# Reading a nanobody interface with an archaeal ABC transporter protein

The target is the ATP-binding protein of an archaeal ABC transporter, possibly a single domain: MAALIDVRDIVFSYGSSTILNNVSMEAPDGQFVAVIGPSGCGKSTLLRIIAGLIKPNSGVVLYSGKEVTAPIRDMSFVFQDFALLPWLTNRENVELGLYNFDLTDDEKEAKANEMLGRMGLGGFEESYPNALSGGMKQRVGIARAIISSPRVLLMDEPFSSLDALTAESLRSEVMEMLLNKDISVNCIVMITHNVEEAVEMADRIVVLSDKPSVVKGVKEVTLKRPRNTHSRDFVRVMDEVYGMLTRKAGTA

The starting binder is a nanobody of 118 residues: QVQLQESGGGLVQAGGSLRLSCAASGYTFGIYNIGWYRQAPGKEREFVAAILFIGPTAYADSVKGRFTISRDNAKNTVYLQMNSLKPEDTAVYYCAASDIDSPSPDYWGQGTQVTVSS

In silico complex, binder last:
């Protein structure tokens, strides 16, 4: 049985500098997969290859058994630094998620306003991104990503630019939307350098090495949600993942 | 290293047309958002038009219906077709590129002068 996303033998180089060195991983439908690794490794490159934004030198990404060679409608992307266009209003930024939809301008406006309301940004629709805090900007970015009703959400360090309290609040909100089936998204691939975040949110953690990156290991996280980050079981999983990050190749 | 080079500027009579080109080297347009900006004498640089790597275009209100942005990824070139030009369109026009992760341009061209005479 093939996973929803199947990454096979990916090799990627910038010129002579190899970034990814034969990386394989799977993201099953219904799962939250986190990809972690050292700062500056190939995590972001891998996510962009999965999204169809970058073509690998060799290997393939399959989505529902079909090769991904360009961005597809079923996948949406949440960027670390929000990627909001400053000359567009917040509503207009969210409407970009409905690009290529057969909808009137009025229909796009109504859907974007509704989504902004759901994200707690009622009253900010006609404001511009520069009027928003970082947490509010990320909520606009998430709204833009989910408004197209994607099956897959790809997230590139989605909470790393936020202060701790704002990040915690947004993580809780995202998990609530997913668990309550309030949105169409059923499969997530998130890159992060934060082990606690990965253990808190993910069903599966894929651990990458330093460049040239390989898969060092995969940890299945079976803790019931909501997860208590102070429990013995949570701390044990954290220790296991941290050990995988620091383990040298070829050692037991 | 991304380098952007604008061309196609010049002197044109009001009501005329020009097509600006922005040629890029050192990257592919498939991963950048490309924009045109302009700066008239004594004024701040202002947004004119953009084309996103995923396809959507955006325009400043002052140019909607008159200007069209397009791209040719095979040539790594973005075009700005400027029709029904007005003296108010007189400015130095700059091409700019933003990585998909960046809220503002990472790279700027040198600019090309457009002068619209009455």

The target site includes Phe77 and Phe79 on strand structure, Arg48 and Leu96 in helices, and loop residues Leu53, Pro71, Ala83 to Leu88 and Tyr99. Tyr14, on a strand, also contributes. Numbering runs sequentially along each chain, without an antibody numbering scheme.

However plausible, all structures and binding effects here are computed, not measured. Each mutant is compared with the parent sequence, meaning the best design so far. The first parent has no reliably placed binding mode.

## 1. Binder positions 31 and 101

Problem: What follows from changing isoleucine 31 to tryptophan in CDR1 and aspartate 101 to asparagine in CDR3?

Solution: The mutant underperforms in silico and is dropped. One mutation adds aromatic bulk and the other removes a charge, but neither design docks convincingly, so contacts cannot explain the difference.

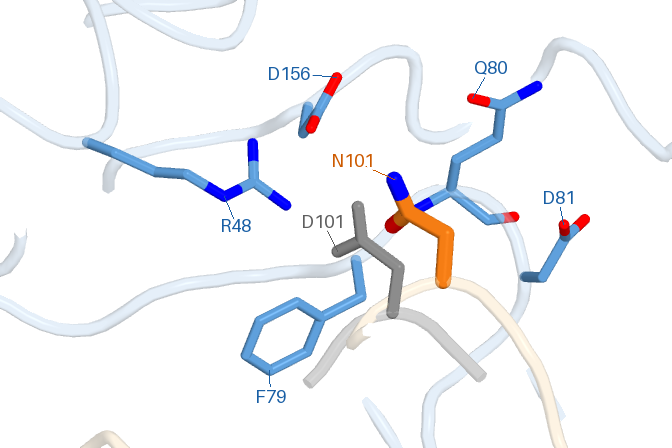
Aspartate 101 to asparagine is shown with target Arg48, Phe79 and Asp156, with the old side chain gray, the new one orange and target residues blue. In every panel, a dashed line is a polar contact in that particular model; the text goes by what most predictions agree on, which may be fewer bonds.

## 2. Binder positions 52, 55, 56 and 99

Problem: How does the binder fare with leucine 52 to isoleucine, glycine 55 to lysine and proline 56 to aspartate in CDR2, plus aspartate 99 to isoleucine in CDR3?

Solution: It is expected to be a weaker binder, so the parent stays. Its placement remains uncertain, leaving no structural basis for blaming any one mutation.

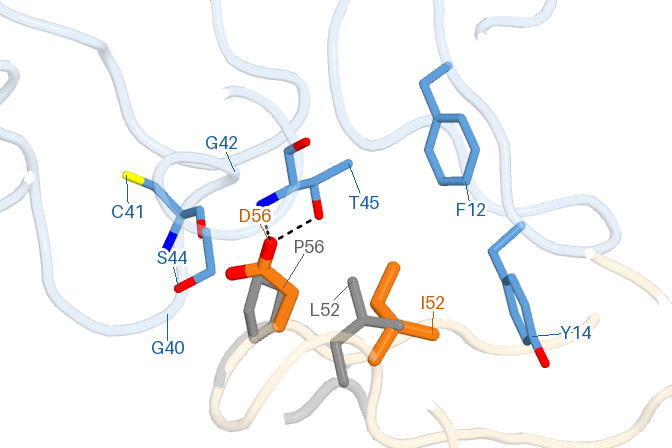
Proline 56 to aspartate and leucine 52 to isoleucine appear with target Phe12, Tyr14 and Ser44, the old binder overlaid on the new pose.

## 3. Binder positions 58 and 103

Problem: What is the effect of alanine 58 to valine in CDR2 with proline 103 to threonine in CDR3?

Solution: The pair is predicted to be advantageous and is carried forward. A credible complex emerges, with Val58 against target Trp87 and Thr103 against target Ala83. Valine offers more nonpolar surface, while threonine frees the backbone from proline's ring. Either could be responsible.

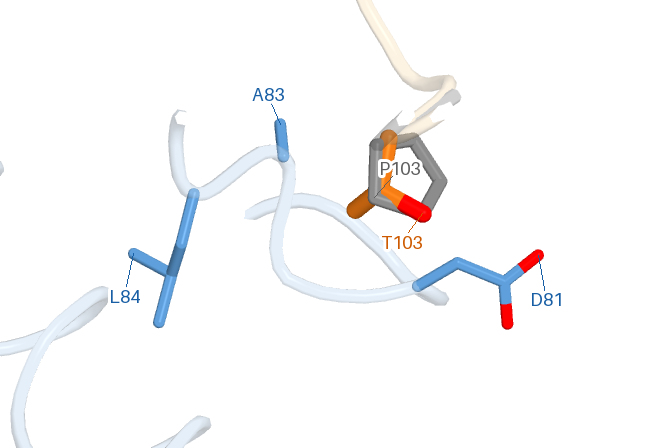
Proline 103 to threonine is drawn with target Asp81, Ala83 and Leu84.

## 4. Binder positions 52 and 100

Problem: What happens with leucine 52 to tyrosine in CDR2 and isoleucine 100 to leucine in CDR3?

Solution: The calculation strongly disfavors this mutant, and the parent is kept. In the parent, Leu52 rests on target Leu85 and Leu96, and Ile100 on target Leu53 and Phe79. The mutant has no dependable pose, perhaps because both greasy contacts are reshaped at once.

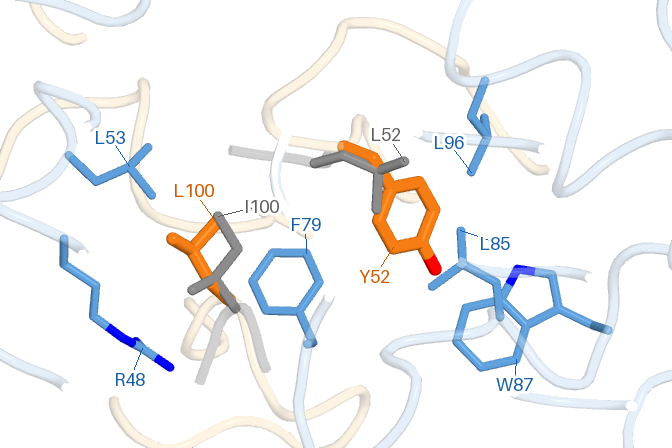
Isoleucine 100 to leucine and leucine 52 to tyrosine are shown with target Leu53, Phe79, Leu85 and Leu96.

## 5. Binder positions 58 and 101

Problem: How do valine 58 to lysine in CDR2 and aspartate 101 to asparagine in CDR3 compare with the parent?

Solution: They are predicted to be very damaging and are discarded. The docking becomes unreliable. Lysine puts a charge where valine meets target Trp87. Asparagine cannot keep Asp101's salt bridge to target Arg48, although it also removes a like charge near target Asp156. The two effects cannot be separated.

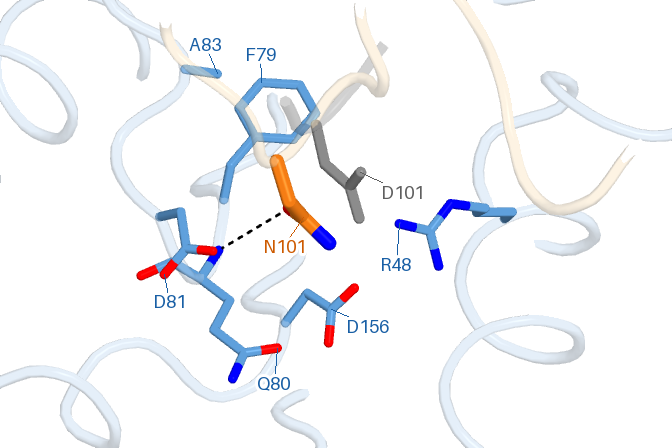
Aspartate 101 to asparagine appears among target Arg48, Phe79 and Asp156.

## 6. Binder position 100

Problem: What does isoleucine 100 to leucine do alone in CDR3?

Solution: This mutant is expected to bind more weakly and is not kept. Ile100's contacts with target Leu53 and Phe79 give way to an uncertain pose. The two side chains are isomers, so branching probably matters here. The larger decline in mutant 4 suggests that Tyr52 adds a cost in that pairing.

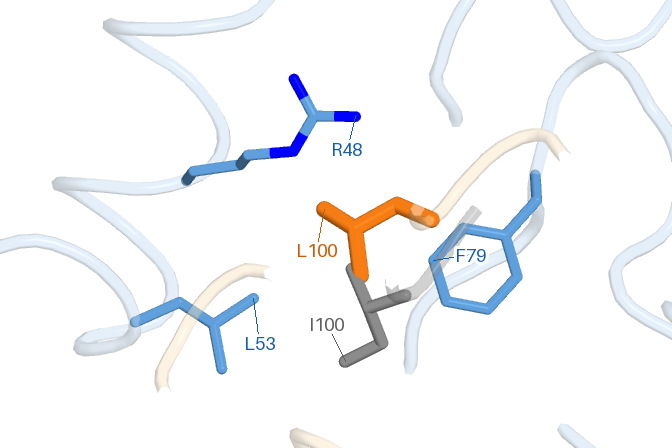
Isoleucine 100 to leucine is drawn with target Arg48, Leu53 and Phe79.

## 7. Binder positions 56 and 99

Problem: What results from proline 56 to leucine in CDR2 and aspartate 99 to proline in CDR3?

Solution: The calculation disfavors the pair, leaving the parent in place. Pro56 originally lies against target Tyr99, and binder Asp99 forms a salt bridge with target Arg48. The mutant cannot be placed with confidence. Losing that charge pair is a plausible cause, as is altering both loop backbones.

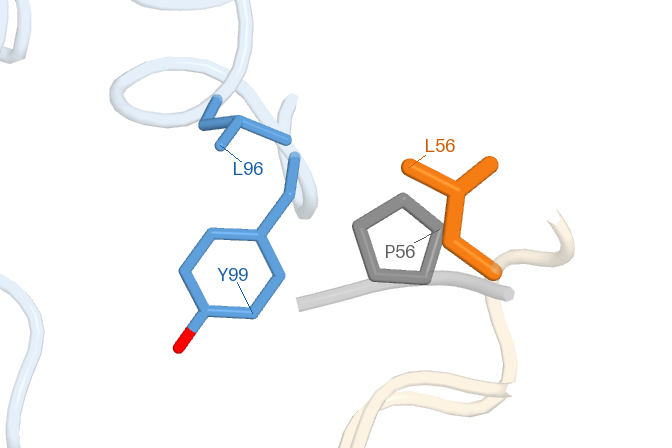
Proline 56 to leucine is shown beside target Leu96 and Tyr99.

## 8. Binder positions 54 and 58

Problem: How does CDR2 respond to isoleucine 54 to tyrosine and valine 58 to tryptophan?

Solution: The mutant underperforms badly in silico and is set aside. Binder Ile54 only grazes target Leu53 and Tyr99, while Val58 already sits against target Trp87. With both enlarged, no convincing complex remains. Tryptophan may crowd an occupied space, though tyrosine could also contribute.

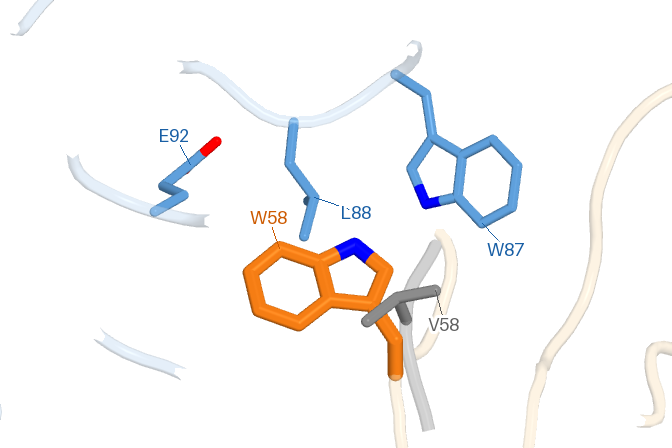
Valine 58 to tryptophan appears with target Trp87, Leu88 and Glu92.

## 9. Binder position 101

Problem: What is the effect of aspartate 101 to serine in CDR3?

Solution: The mutant is expected to be a much stronger binder and becomes the parent sequence. Serine replaces the salt bridge to target Arg48 with a hydrogen bond, keeps contact with target Phe79, and removes the negative charge near target Asp156. Binder Val58 also gains target Leu88.

Relief of repulsion probably outweighs the lost salt bridge. Asparagine is neutral too, so serine's small size may matter, although both asparagine mutants carry a second mutation.

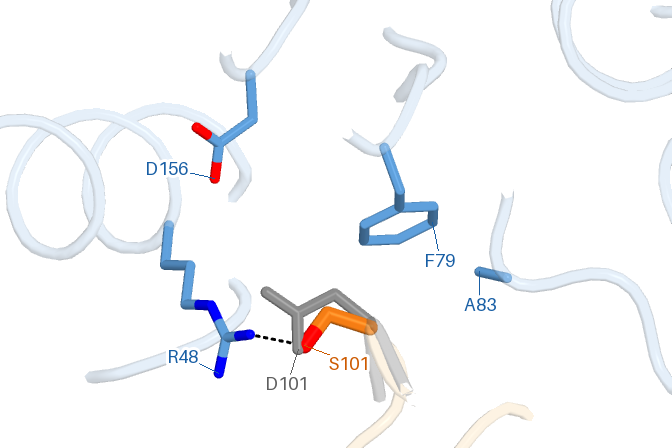
Aspartate 101 to serine is drawn with target Arg48, Phe79, Ala83 and Asp156.

## 10. Binder positions 53, 100, 101 and 102

Problem: What follows from phenylalanine 53 to alanine in CDR2, with isoleucine 100 to glutamate, serine 101 to isoleucine and serine 102 to threonine in CDR3?

Solution: The set is predicted to be severely damaging and is dropped. No trustworthy pose survives. Alanine removes the ring that touches target Leu53 and Pro71, glutamate brings charge to a nonpolar contact, and isoleucine lacks the hydroxyl that bonds to target Arg48. Ser102 only brushes target Ala83. Any of several losses could account for the result.

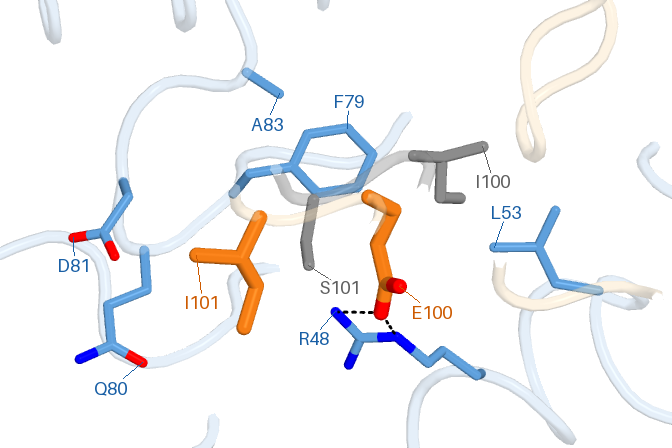
Isoleucine 100 to glutamate and serine 101 to isoleucine are shown with target Arg48, Leu53 and Phe79.

## 11. Binder positions 54 and 100

Problem: How does the binder fare with isoleucine 54 to phenylalanine in CDR2 and isoleucine 100 to methionine in CDR3?

Solution: It outperforms the parent in silico, and both mutations are kept. Where binder Ile54 contacts target Tyr99, Phe54 meets target Leu96 and makes a backbone hydrogen bond to that tyrosine. Met100 retains target Leu53 and Phe79 and adds Arg48 and Phe77. Its flexible, unbranched chain may fit where leucine does not, though neither mutation is tested alone.

Binder Phe53 gains target Phe77 and Phe79, and Pro56 gains target Leu96. Binder Leu52 loses that leucine, and Ser101 loses its hydrogen bond, which therefore seems dispensable.

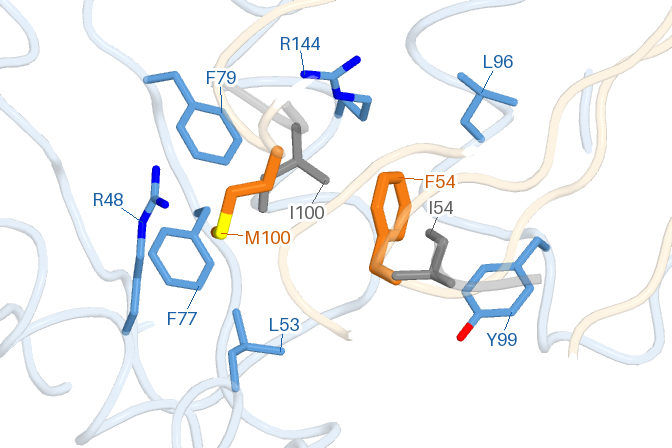
Isoleucine 100 to methionine and isoleucine 54 to phenylalanine appear with target Arg48, Phe77, Phe79, Leu96 and Tyr99.

## 12. Binder positions 56 and 101

Problem: What happens with proline 56 to leucine in CDR2 and serine 101 to isoleucine in CDR3?

Solution: This mutant is strongly disfavored by the calculation, so the parent stands. Pro56 fits against target Leu96 and Tyr99, and Ser101 against target Phe79, but the replacements leave the docking unresolved. Extra bulk may be the problem. Both mutations appear in earlier unfavorable mutants, never alone.

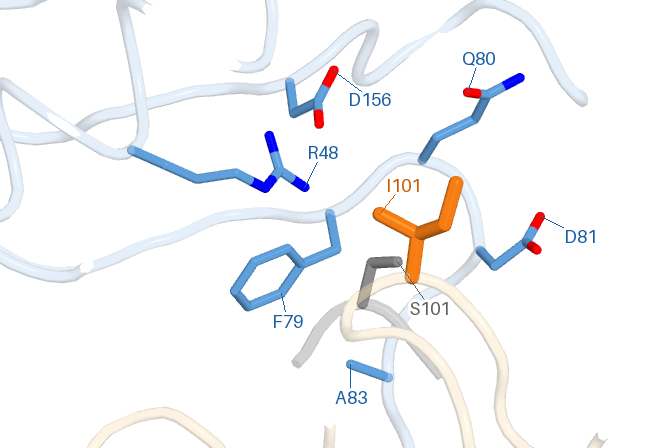
Serine 101 to isoleucine is drawn with target Arg48, Phe79 and Asp156.

## 13. Binder positions 30, 53, 56 and 104

Problem: What results from glycine 30 to leucine in CDR1, phenylalanine 53 to tyrosine and proline 56 to alanine in CDR2, and serine 104 to aspartate in CDR3?

Solution: The calculation favors this mutant, which becomes the parent. Gly30 scarcely reaches target Leu53, whereas Leu30 settles against it and target Pro71. Binder Tyr53 keeps target Leu53, Phe77 and Phe79, and Ala56 keeps target Leu96 and Tyr99. Position 104 makes no lasting contact in either form, and binder Leu52 loses target Leu85. The added nonpolar contact at position 30 is a likely explanation, but is not isolated.

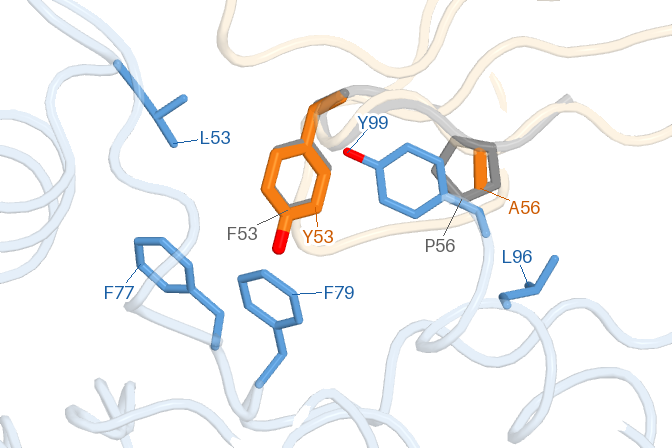
Phenylalanine 53 to tyrosine and proline 56 to alanine are shown with target Leu53, Phe77, Phe79, Leu96 and Tyr99.

## 14. Binder positions 27, 56, 102 and 103

Problem: What is the effect of tyrosine 27 to valine in CDR1, alanine 56 to tyrosine in CDR2, and serine 102 to valine and threonine 103 to tyrosine in CDR3?

Solution: A much weaker binder is expected, and the parent is retained. Binder Tyr27 leans on target Tyr14 and hydrogen-bonds to the backbone of target Gly15, while valine keeps only a glancing contact with Tyr14. Thr103 contacts target Ala83, Leu84 and Leu85 and bonds to the Leu84 backbone, while tyrosine meets only target Pro86. Val102 loses serine's faint touch on target Ala83.

Binder Tyr56 and Leu52 gain target Leu85, and Gly55 gains a backbone hydrogen bond to target Tyr99. However, binder Leu30, Phe47 and Tyr53 lose target Pro71, Trp87 and Phe77, respectively. Together, the losses apparently outweigh the gains.

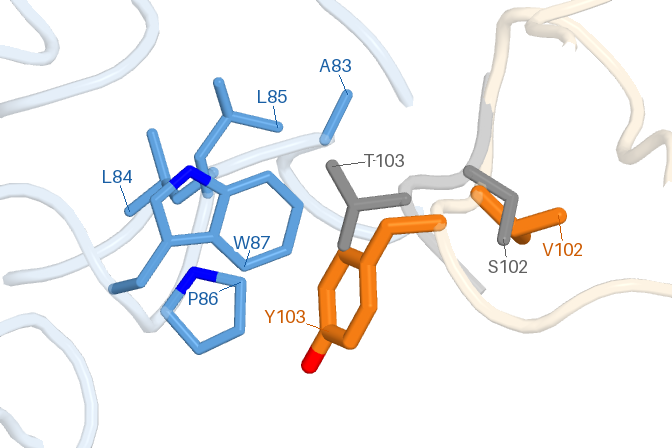
Threonine 103 to tyrosine and serine 102 to valine appear with target Ala83, Leu84, Leu85 and Pro86.

## What this target wants

Mutant 13 is the best design, with a confidently modelled interface, and it far outperforms the start in silico: QVQLQESGGGLVQAGGSLRLSCAASGYTFLIYNIGWYRQAPGKEREFVAAILYFGATVYADSVKGRFTISRDNAKNTVYLQMNSLKPEDTAVYYCAASDMSSTDPDYWGQGTQVTVSS

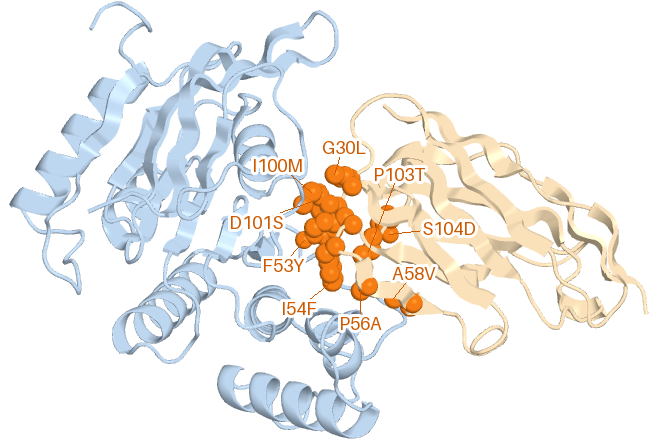
The final complex shows the target in pale blue, the binder in pale orange and side chains that differ from the start as orange spheres.

The predictions favor broad nonpolar coverage. An aromatic at binder position 53 and methionine at 100 cover target Leu53, Phe77 and Phe79, while Leu30 and Ile31 join them on Leu53. Binder Phe54 and a compact residue at 56 meet target Leu96 and Tyr99. Val58 contacts target Leu85 and Leu88, and framework Phe47 contacts target Trp87.

The favored polar anchors are binder Asp99, paired with target Arg48, and Tyr27 and Thr103, bonded to the target backbone. At binder position 101, small, neutral serine is preferred.

The clearest things to avoid, each tested alone, are aspartate at 101, near target Asp156, and leucine at 100. On weaker evidence from combined mutations, the predictions also discourage charge at 58 or 100, bulk at 52, 56, 58, 101 or 103, and removing the aromatic rings at 27 and 53.